The target is a DUF4248 domain-containing protein from Bacteroidaceae.

Target sequence: MINGQKEQAEQEFRLRTYKKNELAMMYFPDVSKAAASRNFRRWIRNCPPMMKELDAMGYDKNRQYLLKAEVAVIVKHLGEPF

Starting antibody Fv, with heavy (HC) and light (LC) chains each numbered sequentially: VH: EVQLVESGGGLVQPGGSLRLSCAASGFTISGHFMSWVRQAPGKGLEWVSVITIEGDTYYADSVKGRFTISRHNSKNTLYLQMNSLRAEDTAVYYCARQNPTRMVWGQGTTVTVSS VL: DIVMTQSPSFLSASVGDRVTITCRASQGIVNFLAWYQQKPGKAPKLLIYAANILKSGVPSRFSGSGSGTEFTLTISSLQPEDFATYYCQQQPNYYPLTFGQGTKLEIK

Here is the predicted structure of the unmutated complex.
Amino acid sequence: MINGQKEQAEQEFRLRTYKKNELAMMYFPDVSKAAASRNFRRWIRNCPPMMKELDAMGYDKNRQYLLKAEVAVIVKHLGEPF
Amino acid sequence: EVQLVESGGGLVQPGGSLRLSCAASGFTISGHFMSWVRQAPGKGLEWVSVITIEGDTYYADSVKGRFTISRHNSKNTLYLQMNSLRAEDTAVYYCARQNPTRMVWGQGTTVTVSS
Amino acid sequence: DIVMTQSPSFLSASVGDRVTITCRASQGIVNFLAWYQQKPGKAPKLLIYAANILKSGVPSRFSGSGSGTEFTLTISSLQPEDFATYYCQQQPNYYPLTFGQGTKLEIK
């Protein structure tokens, strides 16, 4: 069996509203929720084109949720998390 | 199961052309950055090209103007068109799903450019 | 474009040794740095992402550190299966992506 595959393929990423820490854990699955959230915010903040798009749609850094449209922007810049 | 399978490698003379294919399964390539990375015999990894989710393309200086990355979303397949090949293009070519935390590599396909 | 420079290019070490490999970016890349292991005839395997996060299934003897322009990969107690070539790579928030030239780790 030739197997270059490392993950089971039953997962499907759905474009919807997520809690910020929920989506962060999808991008950073190998650390605690707190560490995932810190890295996720750091990556968003340090991607100027993504931040510009998020700001234009009213992104609130203090809100606990990401709206579907905000998630779409993040996925456009980072790719689907899985 | 997430998998990438490259094909289309072979022996070609300098100045020739070759098209590499990368069939993806277990995920949809249009949702991801897709890359070609090559490795000359005994040498390190060299990024060649990327196509972004929005379809923008970028190339290493060494291949710019000669290579074209593209994809066919309904076939879930990534391509690299290589023209005006040179001896220094001899390498194993890897297809990769570029992801900051979940990178996936194919097995590679060998291109040999020789007189 | 961002140039990634590794040192050393070649390292000879014994089982049980502590080894450190460094990677320097020509511009600040925050923590957008990955480390890969590659064995002969195989595709690279992701070890560490975001500079210091160990990928699931990678032994805890591997660790990463650094941010900005200076990064390190450390193997705390070298095992026989760790003899391979190691690459750093700047991650997708900056394109084009570039790799360090590699560090070949051989058994002494």

All structures and effects on binding described here are computed, and none has been measured experimentally.

The first step, LC N93D, ranks far worse than the starting design, which remains the running best. This CDR-L3 asparagine only grazes target C47 and L78, and the aspartate finds no stable partner. Such marginal contacts hardly explain the large penalty, although an unpaired charge near nonpolar residues may be costly.

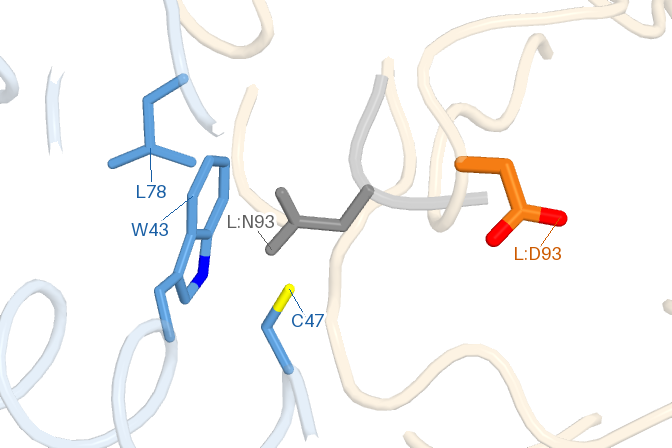
LC N93D near target W43, C47 and L78, with the old side chain in gray, the new one in orange and target residues in blue. Dashes in these pictures mark polar contacts in a single prediction; the discussion ignores those that don't recur across predictions.

HC F33E + LC Y49Q is predicted to impair binding severely and is dropped. Originally, HC F33 lies against target H77, while the framework residue LC Y49 rests on target F28 and D30 and hydrogen-bonds to the latter's backbone and side chain. The mutant cannot be placed reliably on the target, so its contacts are unknown.

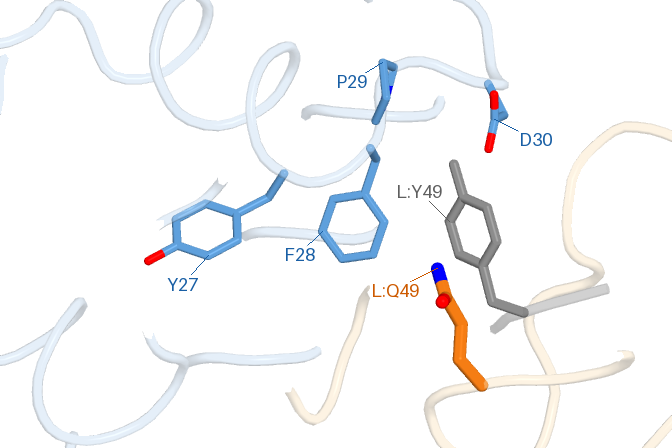
LC Y49Q beside target Y27, F28, P29 and D30.

With LC F32T in CDR-L1, predicted affinity decreases. The phenylalanine spans target W43 and N46, whereas threonine reaches only W43. Elsewhere, HC R102 loses its hydrogen bond to the target P81 backbone, and LC Y94 meets target P49. A short, polar side chain probably makes a poor cover for the broad tryptophan ring.

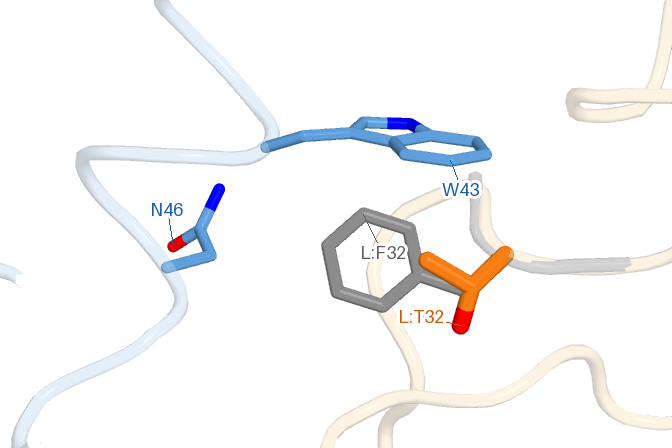
LC F32T with target W43 and N46.

HC P100V ranks about level with the running best and is not adopted. Valine takes over the CDR-H3 proline's contact with target W43, while HC F33 gains contact with target K76 and HC R102 parts from target P29. Either compact nonpolar residue appears to suit this position.

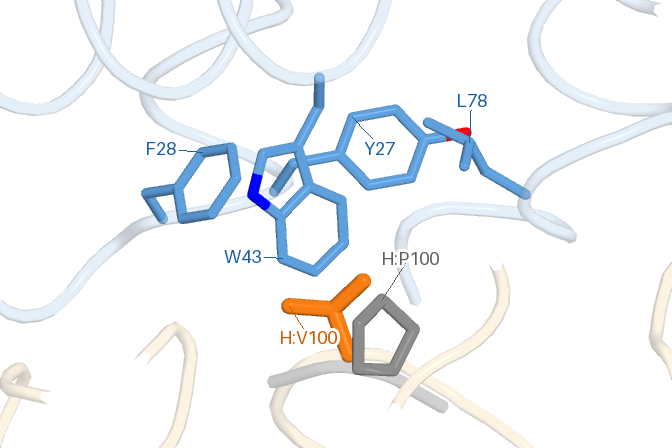
HC P100V among target Y27, F28, W43 and L78.

Taken alone, LC Y49Q is computed to be unfavorable. Glutamine merely brushes target D30, giving up the tyrosine's hydrogen bonds and its packing against target F28. The site seems to reward a ring and a hydroxyl together, which a flexible amide cannot supply. The earlier double mutation fared worse still, suggesting that HC F33E added a penalty of its own.

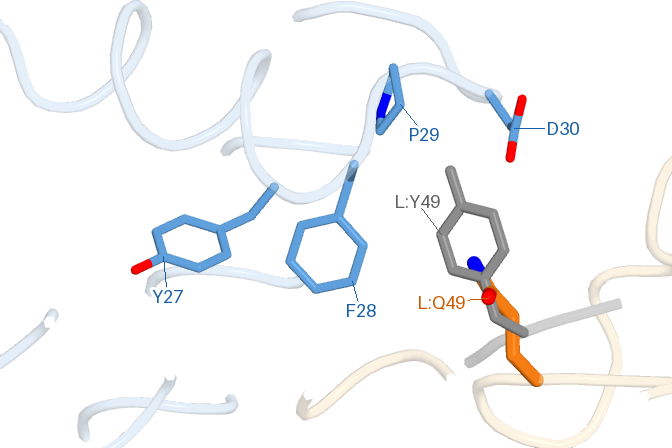
LC Y49Q with target Y27, F28, P29 and D30.

HC I53V + LC F32M is predicted to improve binding and becomes the running best. In CDR-H2, the smaller valine meets target K76 instead of V75 and G79, and HC F33 gains contact with target L78. The methionine keeps target W43 but loses N46, as threonine did, though its longer nonpolar chain may fit the indole better. The gain cannot be assigned to either mutation separately.

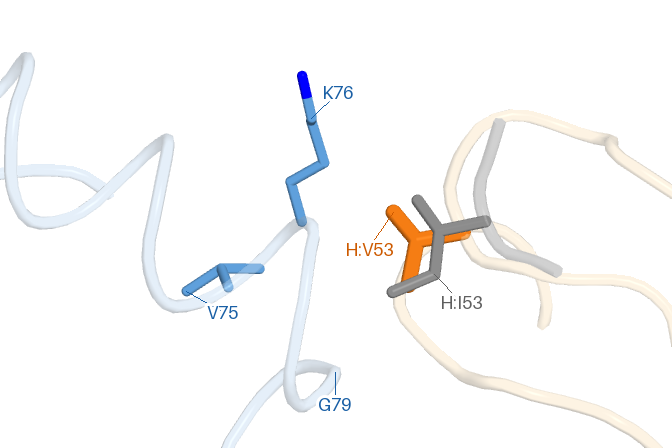
HC I53V beside target V75, K76 and G79.

On this background, LC N31E + LC M32L ranks far lower. LC N31 had hydrogen-bonded to target N39 and W43; glutamate trades those bonds for a salt bridge with target R42. The leucine touches both target W43 and N46. An ion pair may be poor compensation for well-placed neutral hydrogen bonds, but leucine's branched shape could also be responsible.

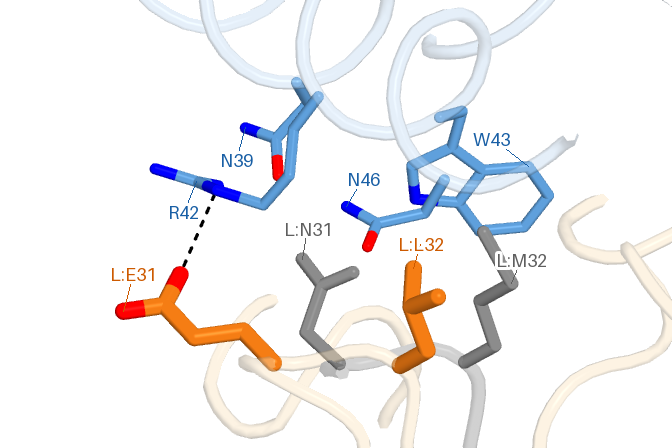
LC N31E + LC M32L with target N39, R42, W43 and N46.

Predicted affinity decreases sharply with HC G31K + LC K55D. The new HC lysine forms a salt bridge with target E12 and leans on E80, but the glycine's backbone hydrogen bond to target E80 is gone. LC K55 had paired with target D30, which now faces another carboxylate, and LC S56 loses its backbone hydrogen bond to D30. Charge repulsion and lost hydrogen bonds are both plausible causes.

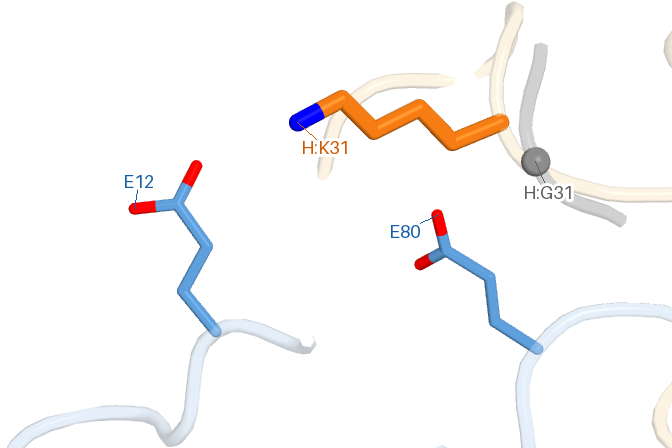
HC G31K near target E12 and E80.

HC E54D is computed to be roughly neutral, and glutamate stays. Both acids lie against target K76 and form a salt bridge with it. The flexible lysine presumably accommodates a partner shorter by a methylene group.

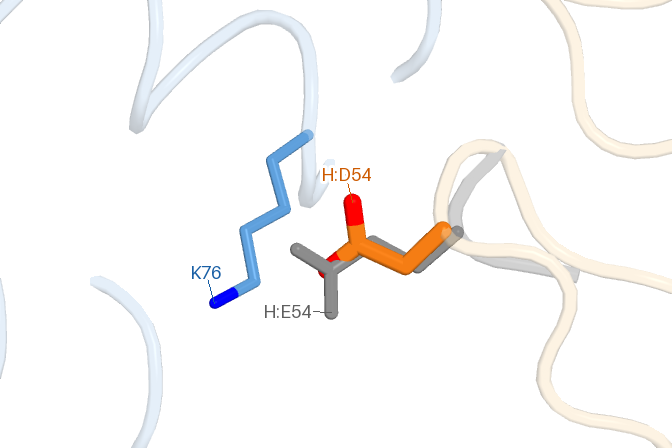
HC E54D beside target K76.

LC P92K ranks higher and is carried forward. The CDR-L3 proline had no persistent contact, and lysine only skims target N46. Around it, LC M32 reaches target N46 and LC Y94 reaches target L78, although LC K55 loses its salt bridge to target D30. The benefit may be indirect, with removal of the proline's backbone constraint letting nearby residues settle against the target.

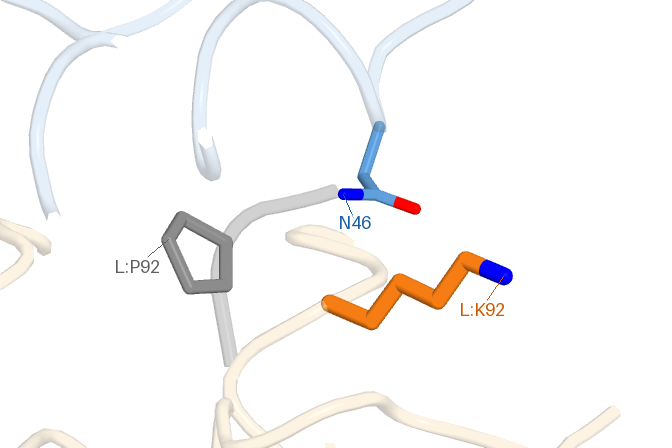
LC P92K near target N46, with the previous binder superimposed on the new pose.

The next step, HC F33G, is predicted to impair binding. Glycine has no side chain to replace the ring against target H77. HC G31 also loses its backbone hydrogen bond to target E80, and target K76 loses its packing with HC V53 and its salt bridge to HC E54. The phenylalanine thus appears to help seat both CDR-H1 and CDR-H2.

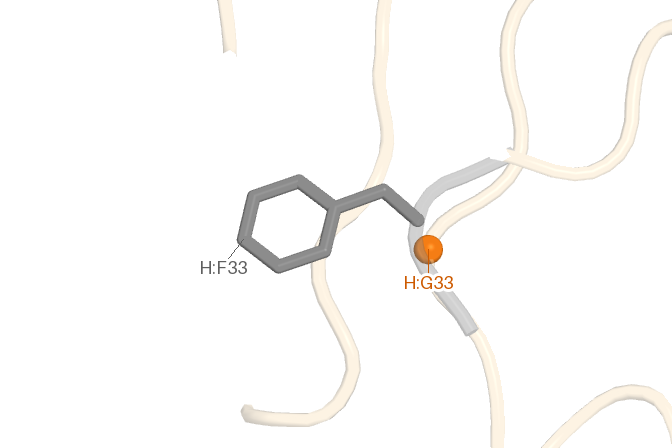
HC F33G, with the previous binder superimposed on the new pose.

LC L54Y leaves predicted affinity essentially unchanged and is not kept. Leucine and tyrosine alike make only glancing contact with target D30, so the ring seems to add little at this CDR-L2 position. LC Y49 loses its hydrogen bond to the target D30 backbone without evident cost.

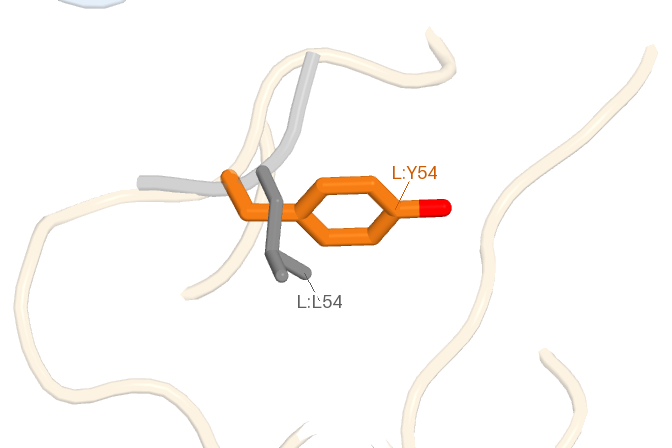
The side chains exchanged in LC L54Y.

HC R102P is computed to be strongly unfavorable. The CDR-H3 arginine hydrogen-bonds to the backbone of target M26 and lies along P29. Proline maintains neither contact, and HC N99 loses its bond to the target P81 backbone. Lacking arginine's reach and hydrogen-bond donors, proline may also distort the loop.

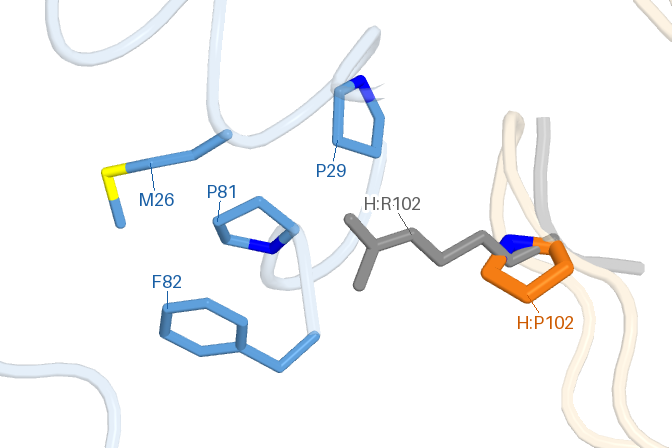
HC R102P with target M26, P29, P81 and F82.

With HC G26R, the design ranks about the same, so the running best stands. A faint contact with target E10 gives way to an equally faint one with Q11, suggesting a position too peripheral to matter much. The salt bridge between HC E54 and target K76 also disappears, so it may be dispensable.

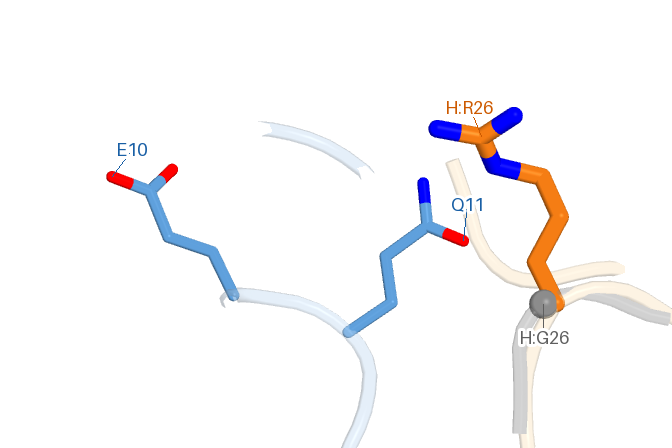
HC G26R near target E10 and Q11.

HC N99V ranks worse. The CDR-H3 asparagine hydrogen-bonds to the backbone of target E80 and P81, whereas valine simply rests against P81; the HC E54 salt bridge is again absent. The main chain near the target's C terminus probably needs a polar partner, a role that a hydrocarbon of similar size cannot fill.

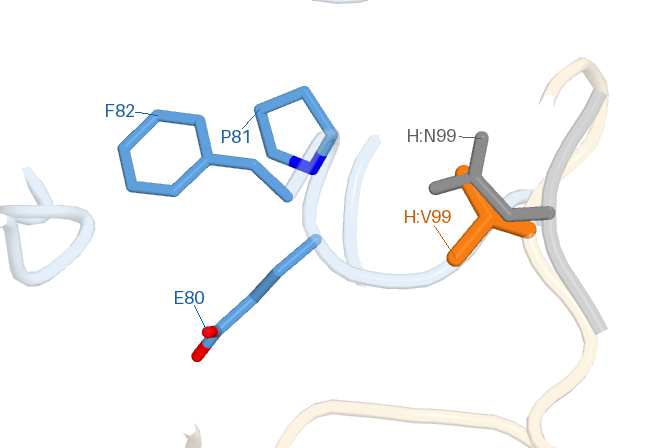
HC N99V beside target E80, P81 and F82.

Predicted affinity increases with HC T101S, which joins the running best. Serine preserves the hydrogen bond to the target Y27 backbone while shedding threonine's packing against target Y27 and F28. The contacts alone do not explain the gain. Perhaps the hydroxyl does the useful work and fits more easily without an adjacent methyl group.

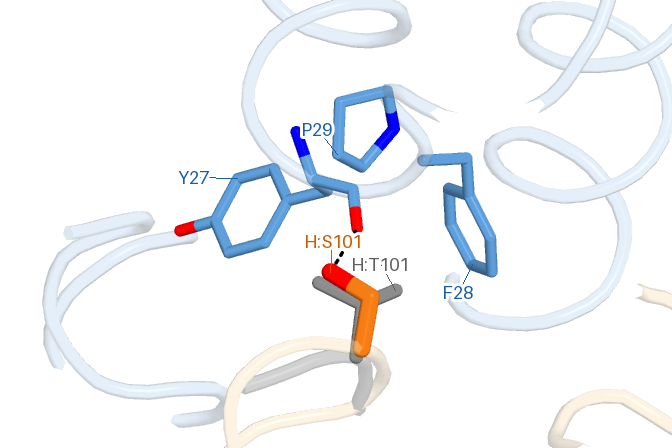
HC T101S with target Y27, F28 and P29.

HC E54H + LC Y49N is predicted to impair binding greatly. Histidine stays against target K76 but forms no salt bridge. Asparagine scarcely reaches target F28 and loses the tyrosine's hydrogen bonds to D30, while HC R102 releases the backbone of target M26 and P81. The result for LC Y49Q makes loss of the tyrosine a likely contributor, though the histidine's share is unknown.

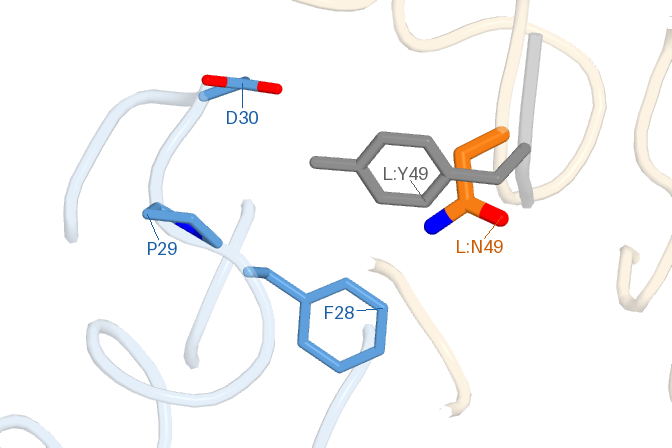
LC Y49N near target F28, P29 and D30.

LC Q91A ranks far lower than the running best. The CDR-L3 glutamine lies against target W43, which alanine no longer engages. HC F33 also loses target H77 and L78, and HC N99 its bond to the target P81 backbone. New contacts from HC H32 to target F82 and from HC S101 to target W43 do not compensate. The glutamine may therefore support the fit of both chains.

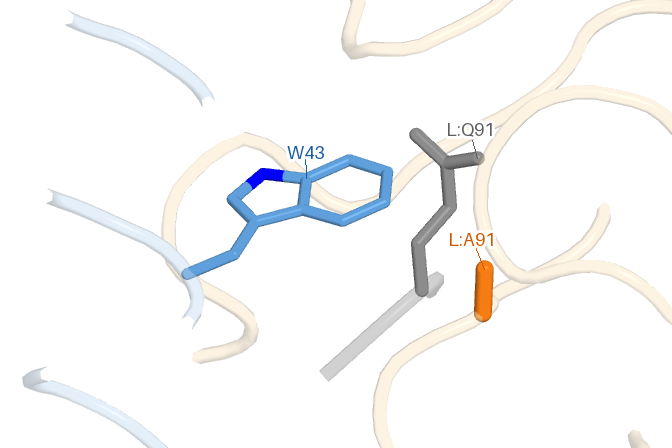
LC Q91A beside target W43.

The best design overall carries HC I53V + HC T101S + LC F32M + LC P92K. It ranks far better than the start, and its interface is modeled with confidence.

Final sequence: VH: EVQLVESGGGLVQPGGSLRLSCAASGFTISGHFMSWVRQAPGKGLEWVSVITVEGDTYYADSVKGRFTISRHNSKNTLYLQMNSLRAEDTAVYYCARQNPSRMVWGQGTTVTVSS VL: DIVMTQSPSFLSASVGDRVTITCRASQGIVNMLAWYQQKPGKAPKLLIYAANILKSGVPSRFSGSGSGTEFTLTISSLQPEDFATYYCQQQKNYYPLTFGQGTKLEIK

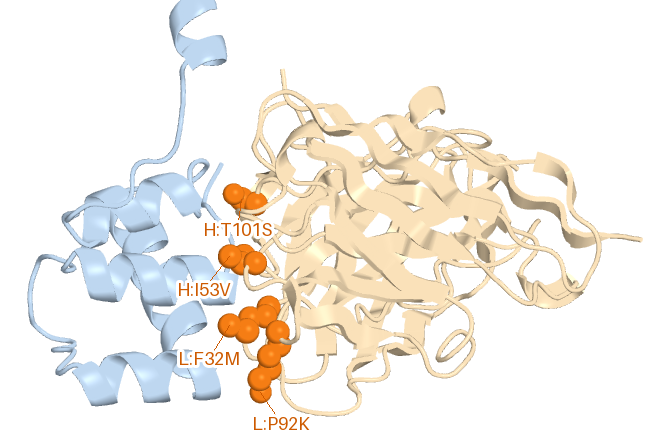
The whole final complex, with the target in pale blue, the binder in pale orange and side chains that differ from the start as orange spheres.

Against this target, the predictions favor a binder that surrounds target W43 with side chains able to pack against its ring: LC Q91, methionine or phenylalanine at LC 32, and proline or valine at HC 100. Beside them, the best design keeps the neutral amide of LC N31 for target N39, and lysine is preferred to proline at LC 92. The patch at target F28 and D30 favors the ring and hydroxyl of LC Y49. Target K76, H77 and L78 are served by HC V53, either acid at HC 54 and the aromatic HC F33.

In CDR-H3, the predictions favor polar side chains that hydrogen-bond to the target's backbone: the amide of HC N99 for target E80 and P81, the small hydroxyl-bearing HC S101 for target Y27, and the long HC R102 for target M26 and P81. They disfavor removing these polar groups, replacing LC Y49 with an amide, or cutting HC F33, LC 32 or LC Q91 down to a small residue. A new acid is best avoided at LC 93 and, on the less certain evidence of paired mutations, at LC 31 and LC 55.